User: What is the target, and where does the binder sit?

Advisor: It is a TPR repeat-containing protein from Reichenbachiella, possibly a single domain of it. The binder, a nanobody, is modelled against a site made mostly of helices, with a few loop residues. All structures and outcomes here are predictions, with no binding measurements behind them.

User: Here are the sequences, each numbered sequentially instead of by an antibody scheme.

Target: MKRVSILLLAIVTQGQVMAQAPSLDQAHGLLSEGYLEEALDMFNDLEKTNNNNPEFFFLRGSCLSELGENENAIVDLNVSISLDNKNADAFYQRGFAYFTIGDSQMALKDFNQAIVISPTYGEAYLNRGTVQYDLGNAEAACQDWQYALDAGLTLAQALIDQLCKD

Starting nanobody: QVQLQESGGGLVQAGGSLRLSCAASGSKLRVRFAGWYRQAPGKQREFVAISDLRIKVYAGSVKGRFTISRDNAKNTVYLQMNSLEPEDTAVYYCNVLTGSYEYWGQGTQVTVSA

Co-folded model of the target and the binder:
């Protein structure tokens, strides 16, 4: 029963898969809606037709980061950045993955670059502040958390109130 | 698709303990920040605890009594609540911030009787 249904879907979709084939916009939509494993499967199906597209590697890298596959996320984000070094979001996501695996130096470098490209990048400030705090740089951390708060990340208020008081 | 569900709330006598759990379903998440907030009747939602990879921060009123933790293998965030007081009575919400998205649970009631 399931094997017949799967086989019939595969047969029907070869000609019509090109019309109904996954698209980067569809995979991005799944990612944005939180269907992370479905999005990843669709991104993987798209790789051969997007092997020179920085947006593809950025989106799949972001999806991998959301799934906690940080090393694989870094691999994709390296490719995205090598193809387009002006995407602040790609630097941010790679910095976040580096921070997660404990590489604070690489995380700072990437968050700095995300902020150079986009000076109002709240999430980059939030995480750079947290890396700075972990490194013992409390004044720098508190300034960054204030920038994150000013950019609308209200979660930064709890960090400021608890860790930056006199 | 991704949903947070709190559990472990209930009625407890003052001085007792509860452990709240917050499980993500649908996908395994890379949690950047995990947090607990609470809202007592007639009050605004207030901060209780927040954790990232290396920082744990608590509201002054719960420091030393509450511990936030997480189990990445179970995709679960915890709040261990010890030495509970009647003023801890509230609906407790978990909050998770990933690289790009923020998720909230629906809340679990904690009631501490005198």
């Amino acid at each position: 029963m399931k094997r017949v249904s799967i086989l019939l879907l595969a047969i029907v979709t070869q000609g019509q898969v090109m019309a109904q084939a996954p698209s980067l916009d569809q995979a991005h939509g799944l990612l944005s809606e939180g269907y992370l494993e479905e999005a990843l499967d669709m991104f993987n199906d798209l790789e051969k037709t997007n092997n020179n597209n920085p947006e593809f590697f950025f989106l799949r890298g972001s999806c991998l980061s959301e799934l906690g596959e940080n090393e694989n996320a870094i691999v994709d984000l390296n490719v995205s950045i090598s193809l387009d070094n002006k995407n602040a979001d790609a630097f941010y996501q790679r910095g976040f993955a580096y921070f997660t695996i404990g590489d604070s130096q690489m995380a700072l470098k990437d968050f700095n670059q995300a902020i150079v490209i986009s000076p109002t990048y709240g999430e980059a400030y939030l995480n750079r502040g947290t890396v700075q705090y972990d490194l013992g740089n409390a004044e720098a951390a508190c300034q960054d958390w204030q920038y994150a708060l000013d950019a609308g990340l209200t979660l930064a208020q709890a960090l400021i109130d608890q860790l930056c008081k006199d | 698709q991704v949903q947070l569900q709190e559990s472990g709330g209930g009625l407890v006598q003052a001085g007792g303990s509860l452990r709240l759990s917050c499980a993500a379903s649908g996908s395994k998440l890379r949690v950047r920040f995990a947090g607990w907030y609470r809202q007592a009747p007639g009050k605004q939602r207030e901060f209780v605890a927040i954790s990232d990879l290396r920082i744990k921060v608590y509201a002054g009123s719960v420091k030393g009594r509450f511990t936030i933790s997480r189990d990445n293998a179970k995709n679960t965030v915890y709040l261990q609540m010890n030495s509970l007081e009647p003023e801890d009575t509230a609906v407790y919400y978990c909050n998770v911030l990933t690289g790009s998205y923020e998720y909230w649970g629906q809340g679990t009631q904690v009631t501490v009787s005198a």

What do D52Y and I55S do in the nanobody's CDR2?

Advisor: D52 only grazes target F99 and T130, while I55 packs against target T130, Y133 and W145. The design comes out behind the start in the prediction, with no reliable pose. Serine probably gives up useful nonpolar contact, though the bulky tyrosine could also be responsible.

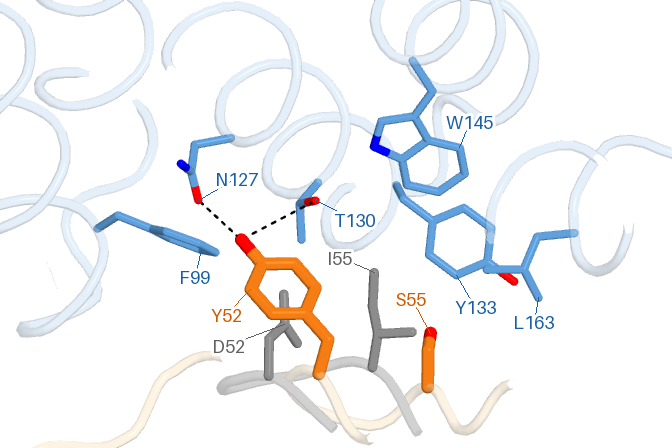
D52Y and I55S near target T130, Y133 and W145, with old side chains gray, new ones orange and target residues blue. The close-ups each come from a single predicted structure, whose polar contacts are dashed; the text follows the consensus of the predictions, so the two can differ.

User: And R30P in CDR1?

Advisor: R30 lies against target E66, G68, F96 and T100, hydrogen bonding to T100. This substitution comes out ahead in the prediction and gives the new working design. The pose shifts: P30 touches just E66, while binder K28 gains a backbone hydrogen bond with target E33 and packs on G34 and Y35. Proline may favor a loop shape that seats the nanobody better.

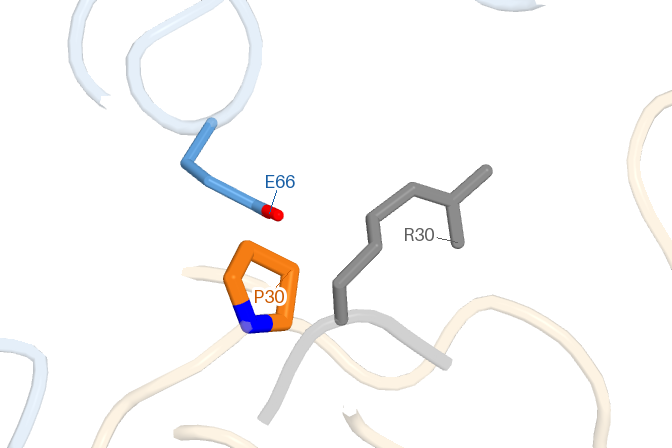
R30P beside target E66, with the old binder laid onto the new pose.

User: With P30 kept, what about R32V, R54H and S100N?

Advisor: In the shifted pose, R32 in CDR1 forms a salt bridge with target E66, hydrogen bonds to Q93 and packs on F96. R54 in CDR2 rests on target F99 and bonds to its backbone; S100 in CDR3 brushes target E123. The prediction puts this design far behind, and no dependable pose emerges. Losing the arginines' polar contacts is a plausible cause, but the substitutions cannot be separated.

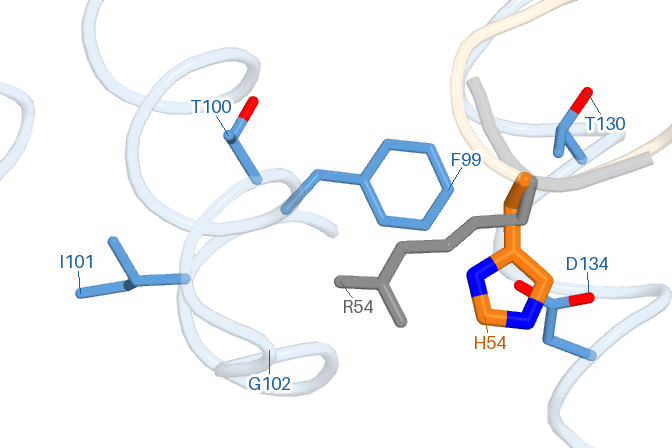
R54H near target F99, T100 and D134.

User: How do K28R, R32A and I55L fare?

Advisor: K28 holds target E33, G34 and Y35; R32 engages target E66, Q93 and F96; I55 covers target T130, Y133 and W145. Together the substitutions come out behind. The pose moves, leaving R28 skimming G34 and L36, A32 touching only F96, and L55 only Y133. Binder E102 also loses target T154. The missing salt bridge may contribute, though the shift obscures each substitution's role.

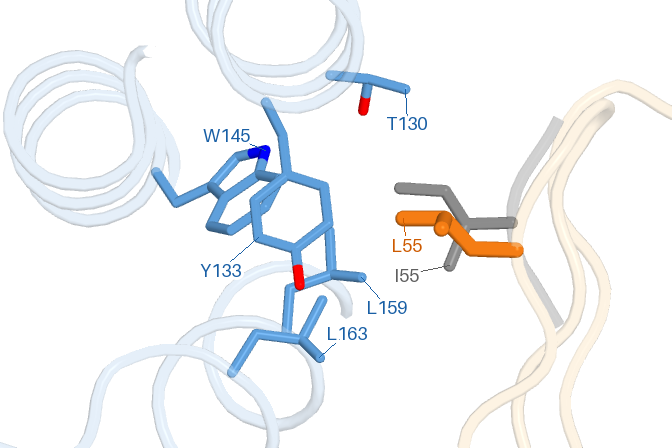
I55L near target T130, Y133 and W145.

User: What about R54G with L97F?

Advisor: R54 contacts target F99, and L97 in CDR3 packs against target L155. This pair also falls behind the working design in the prediction. In an altered pose, G54 has no lasting contact, F97 lies on target E123, and binder K28 loses its hold. Glycine cannot replace arginine's reach, and the larger ring may displace CDR3.

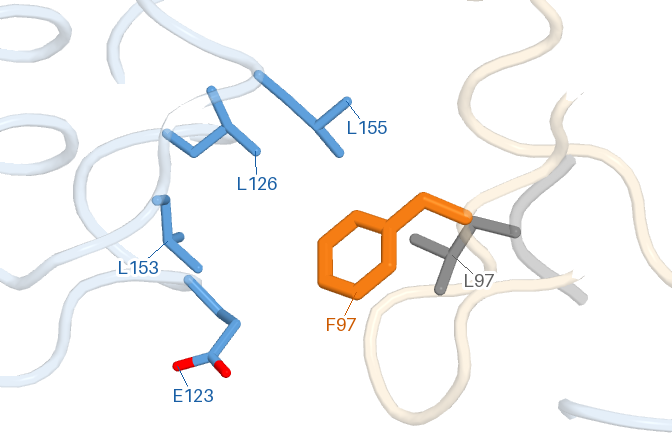
L97F among target E123, L126, L153 and L155, with the old binder laid onto the new pose.

User: And F33N with I55D?

Advisor: F33 in CDR1 packs against target L126, L155 and L159, and I55 against target T130, Y133 and W145. The result is far behind, without a trustworthy predicted pose. Both substitutions put polar groups against largely nonpolar surfaces, where shedding water is probably costly.

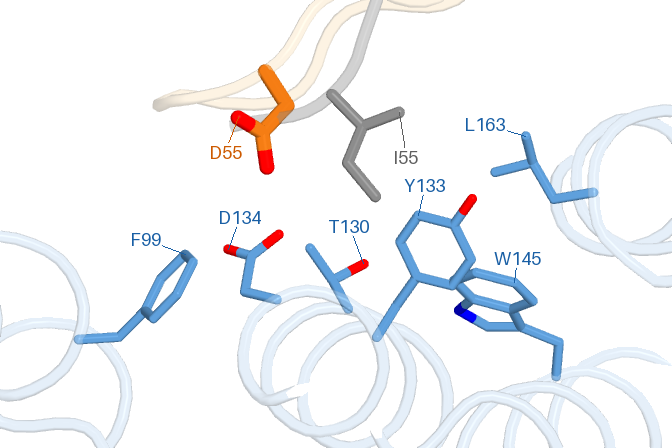
I55D near target T130, Y133, D134 and W145.

User: What happens with L29P, R32P and D52E?

Advisor: L29 in CDR1 touches target E66, R32 engages target E66, Q93 and F96, and D52 now packs and hydrogen bonds on target T130. The design comes out behind in the prediction. P29 makes no steady contact, P32 keeps only F96, and E52 preserves the T130 contacts. Losing both links to E66 is a likely cost, and the prolines may distort the loop.

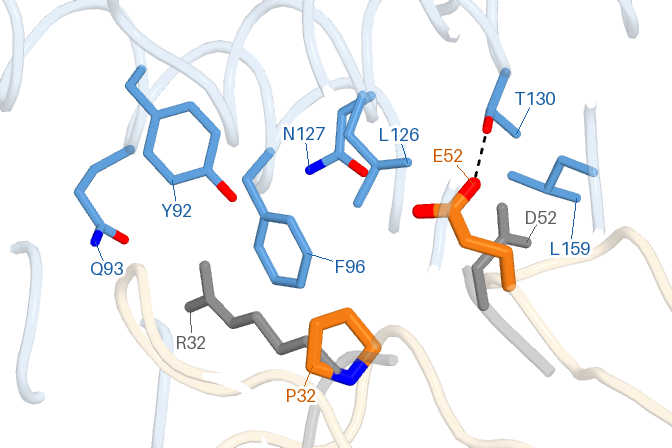
R32P and D52E near target Q93, F96 and T130.

User: How about D52I with I55L?

Advisor: D52 bonds to target T130, and I55 sits on target T130, Y133 and W145. In the prediction this pair comes out ahead, becoming the working design. I52 trades the hydrogen bond for packing on target L126, T130 and L159, while L55 keeps isoleucine's partners. Binder L53 gains T130, though K28 loses its backbone bond and F33 loses L159. Better nonpolar packing at 52 may explain the gain, but neither substitution is tested alone.

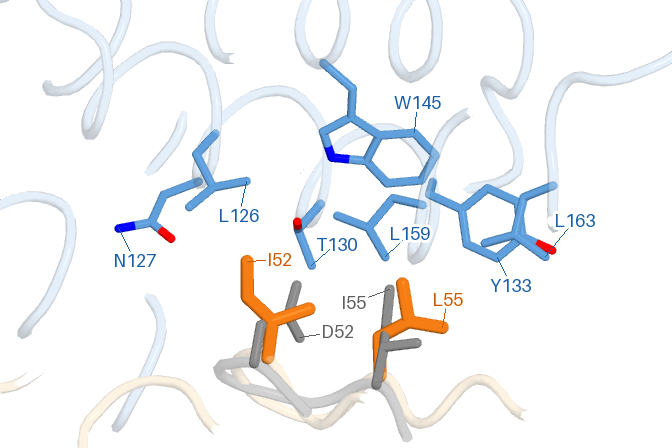
D52I and I55L near target L126, T130, Y133, W145 and L159.

User: Building on that, what do V31H, T98K and G99D do?

Advisor: V31 in CDR1 and T98 in CDR3 have no steady target contact, and neighboring G99 just grazes target E123. The trio comes out ahead and is carried forward as the working design. H31 still lacks steady contact, while K98 and D99 merely brush target S32 and E123, respectively. The effect may be indirect: binder R32 gains a hydrogen bond to target S65, and binder S100 bonds to E123 through both backbone and side chain. F33, meanwhile, loses target L155.

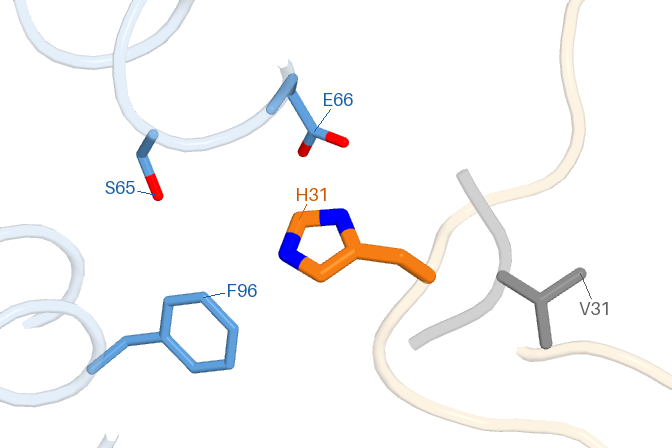
V31H with target S65, E66 and F96.

User: What about H31W, R32E and L55F?

Advisor: H31 has no steady partner, R32 engages target S65, E66, Q93 and F96, and L55 packs on target T130, Y133 and W145. The prediction leaves this design far behind. W31 finds no partner either, E32 retains only F96, and F55 swaps W145 for target L163. Glutamate removes the salt bridge and probably repels E66, while the ring at 55 may crowd CDR2, since binder L53 loses contacts too.

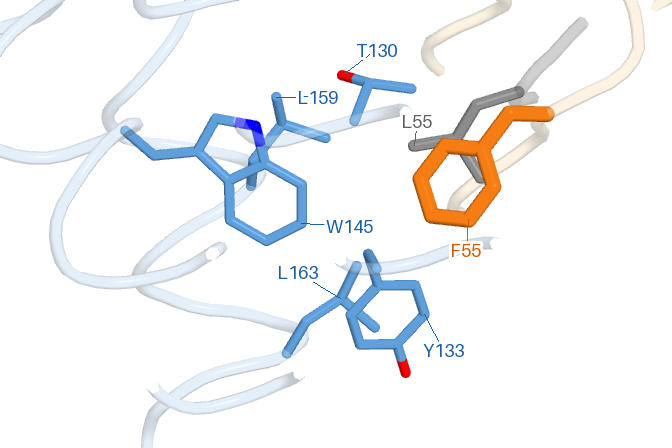
L55F near target Y133, W145 and L163.

User: And L53M, D99G and S100T?

Advisor: L53 in CDR2 spans target F96, F99, N127 and T130. Binder D99 grazes target E123, to which S100 hydrogen bonds. These substitutions come out behind in the prediction. M53 keeps only the phenylalanines, G99 still grazes E123, and T100 retains just the backbone bond. Binder L97 and E102 lose contacts as well, suggesting a looser fit for both loops.

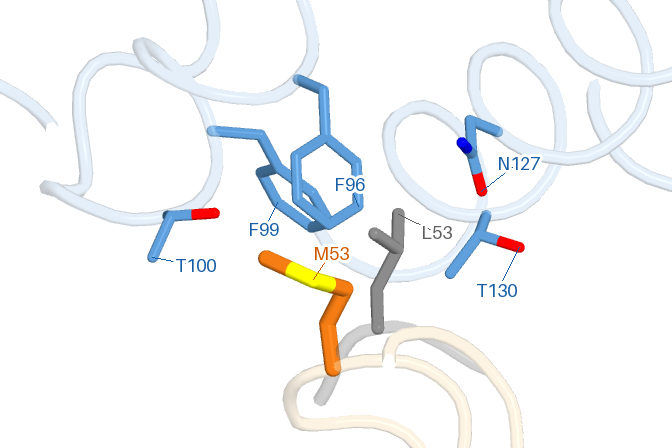
L53M among target F96, F99, N127 and T130.

User: What does K28H do alone?

Advisor: K28 now packs only on target G34. The design comes out about level in the prediction, so the working design keeps lysine. H28 touches G34 and adds target L36, suggesting that lysine's charge matters little here.

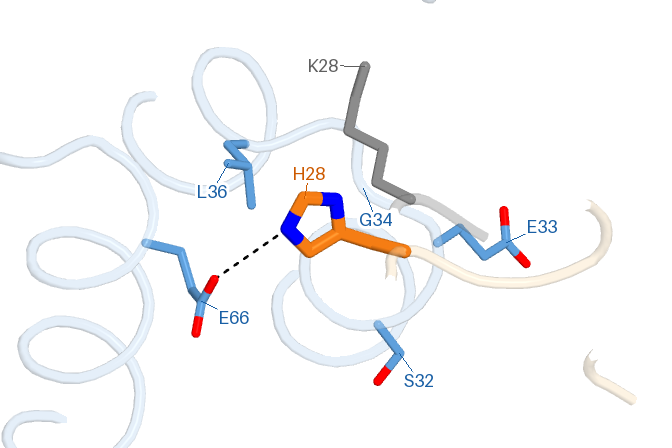
K28H near target G34 and L36.

User: How do R54H, Y58N and S100Y fare?

Advisor: R54 packs on target F99, bonds to its backbone and now forms a salt bridge with target D134. Y58 in CDR2 brushes target Q162, and S100 bonds to target E123. The combination lands behind the working design. H54 keeps only the F99 packing, and N58 still brushes Q162. Y100 bonds to target D89 and Y121 and packs on Y121 and E123. Those new contacts apparently fail to repay the polar ones lost at 54 and 100.

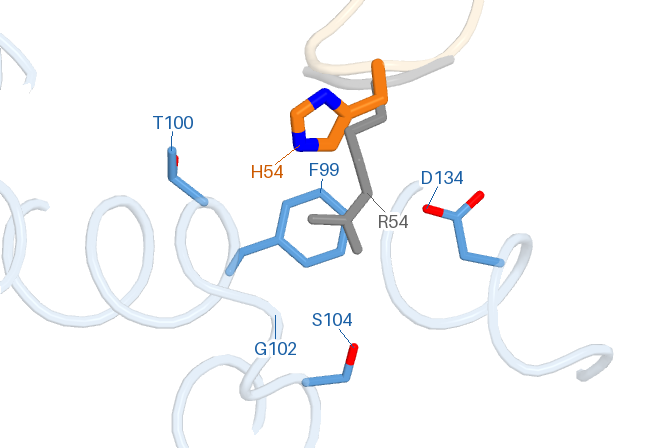
R54H near target F99 and D134.

User: What about I50F with E102P?

Advisor: I50 in CDR2 packs on target L155. E102 in CDR3 lies against target T154 and L155, hydrogen bonding to both backbones and the T154 side chain. This design comes out far behind in the prediction. F50 moves to target A158 and L159, binder I52 loses L159, and P102 has no steady contact. Proline cannot reproduce glutamate's bonds, and phenylalanine may crowd its neighbors.

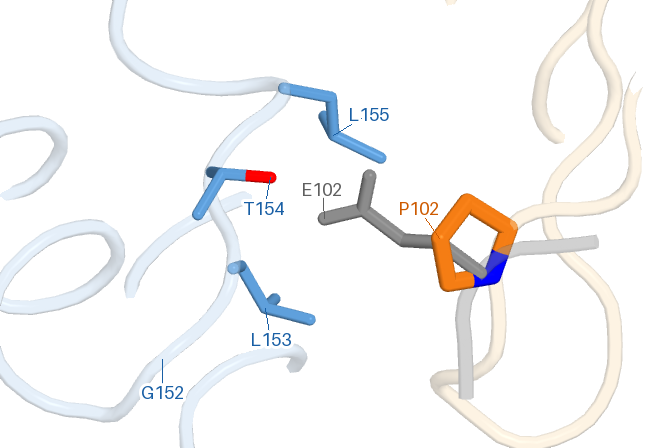
E102P beside target G152, L153, T154 and L155.

User: And S27G with I52T?

Advisor: S27 in CDR1 bonds to the backbone of target S32, and I52 packs on target L126, T130 and L159. Here the prediction puts the design behind. G27 only skims target E33 and G34, T52 keeps just L159, and binder L53 loses target N127 and T130 while gaining T100. The lost hydrogen bond and the smaller, more polar residue at 52 could both contribute.

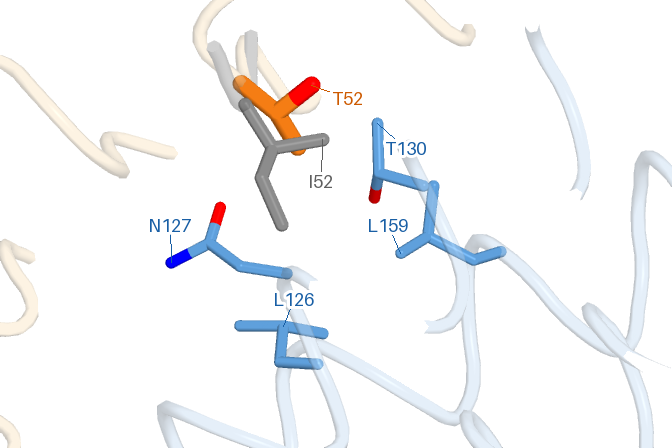
I52T near target L126, T130 and L159.

User: What do G26V, I52F and E102W do?

Advisor: G26 in CDR1 grazes target E33, I52 contacts target L126, T130 and L159, and E102 grips target T154 and L155. The design comes out far behind. V26 has no steady contact, and F52 exchanges L159 for target N127. W102 keeps the packing and a hydrogen bond to T154 but loses the backbone bonds. Binder R32 also loses its bond to target Q93. The larger side chains may fit poorly, though none is singled out.

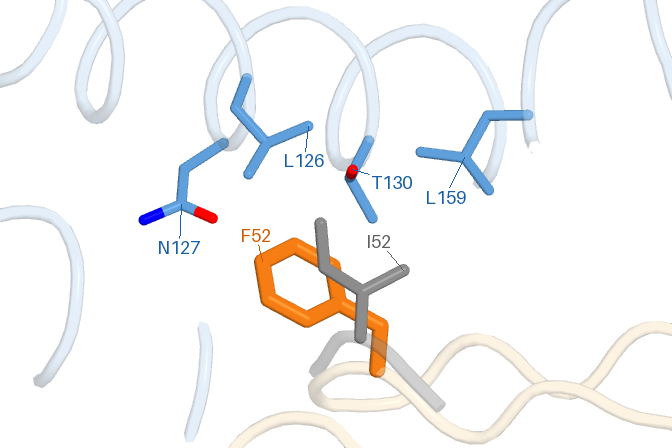
I52F near target L126, N127, T130 and L159.

User: Which design is best overall?

Advisor: The one carrying R30P, V31H, D52I, I55L, T98K and G99D. It comes out far ahead of the start in the prediction, with a confidently modelled interface.

Final nanobody: QVQLQESGGGLVQAGGSLRLSCAASGSKLPHRFAGWYRQAPGKQREFVAISILRLKVYAGSVKGRFTISRDNAKNTVYLQMNSLEPEDTAVYYCNVLKDSYEYWGQGTQVTVSA

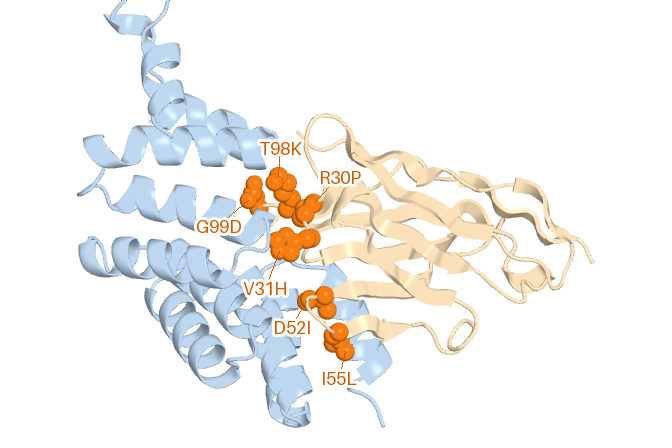
The final complex, with the target pale blue, the binder pale orange and side chains that differ from the start as orange spheres.

User: What does this target want from a binder?

Advisor: The predictions favor a nonpolar center with polar anchors around it. The center uses medium aliphatic side chains: binder I52 on target L126, T130 and L159, L53 on F96 and F99, and leucine or isoleucine at 55 on Y133 and W145. Binder F33, I50 and L97 extend the packing over the target's leucines.

Around it, they favor binder R32 at target E66, R54 at D134, S100 at E123, and E102 at the backbone of T154 and L155. Proline at binder position 30 helps in the only improvement traced to a single substitution, while position 28 accepts lysine or histidine.

The predictions argue against removing those anchors, especially reversing the charge at 32, and against polar residues at 33 or 55 and aromatic rings at 50, 52, 55 or 97. These warnings come from combined substitutions, so each is an inference about its position.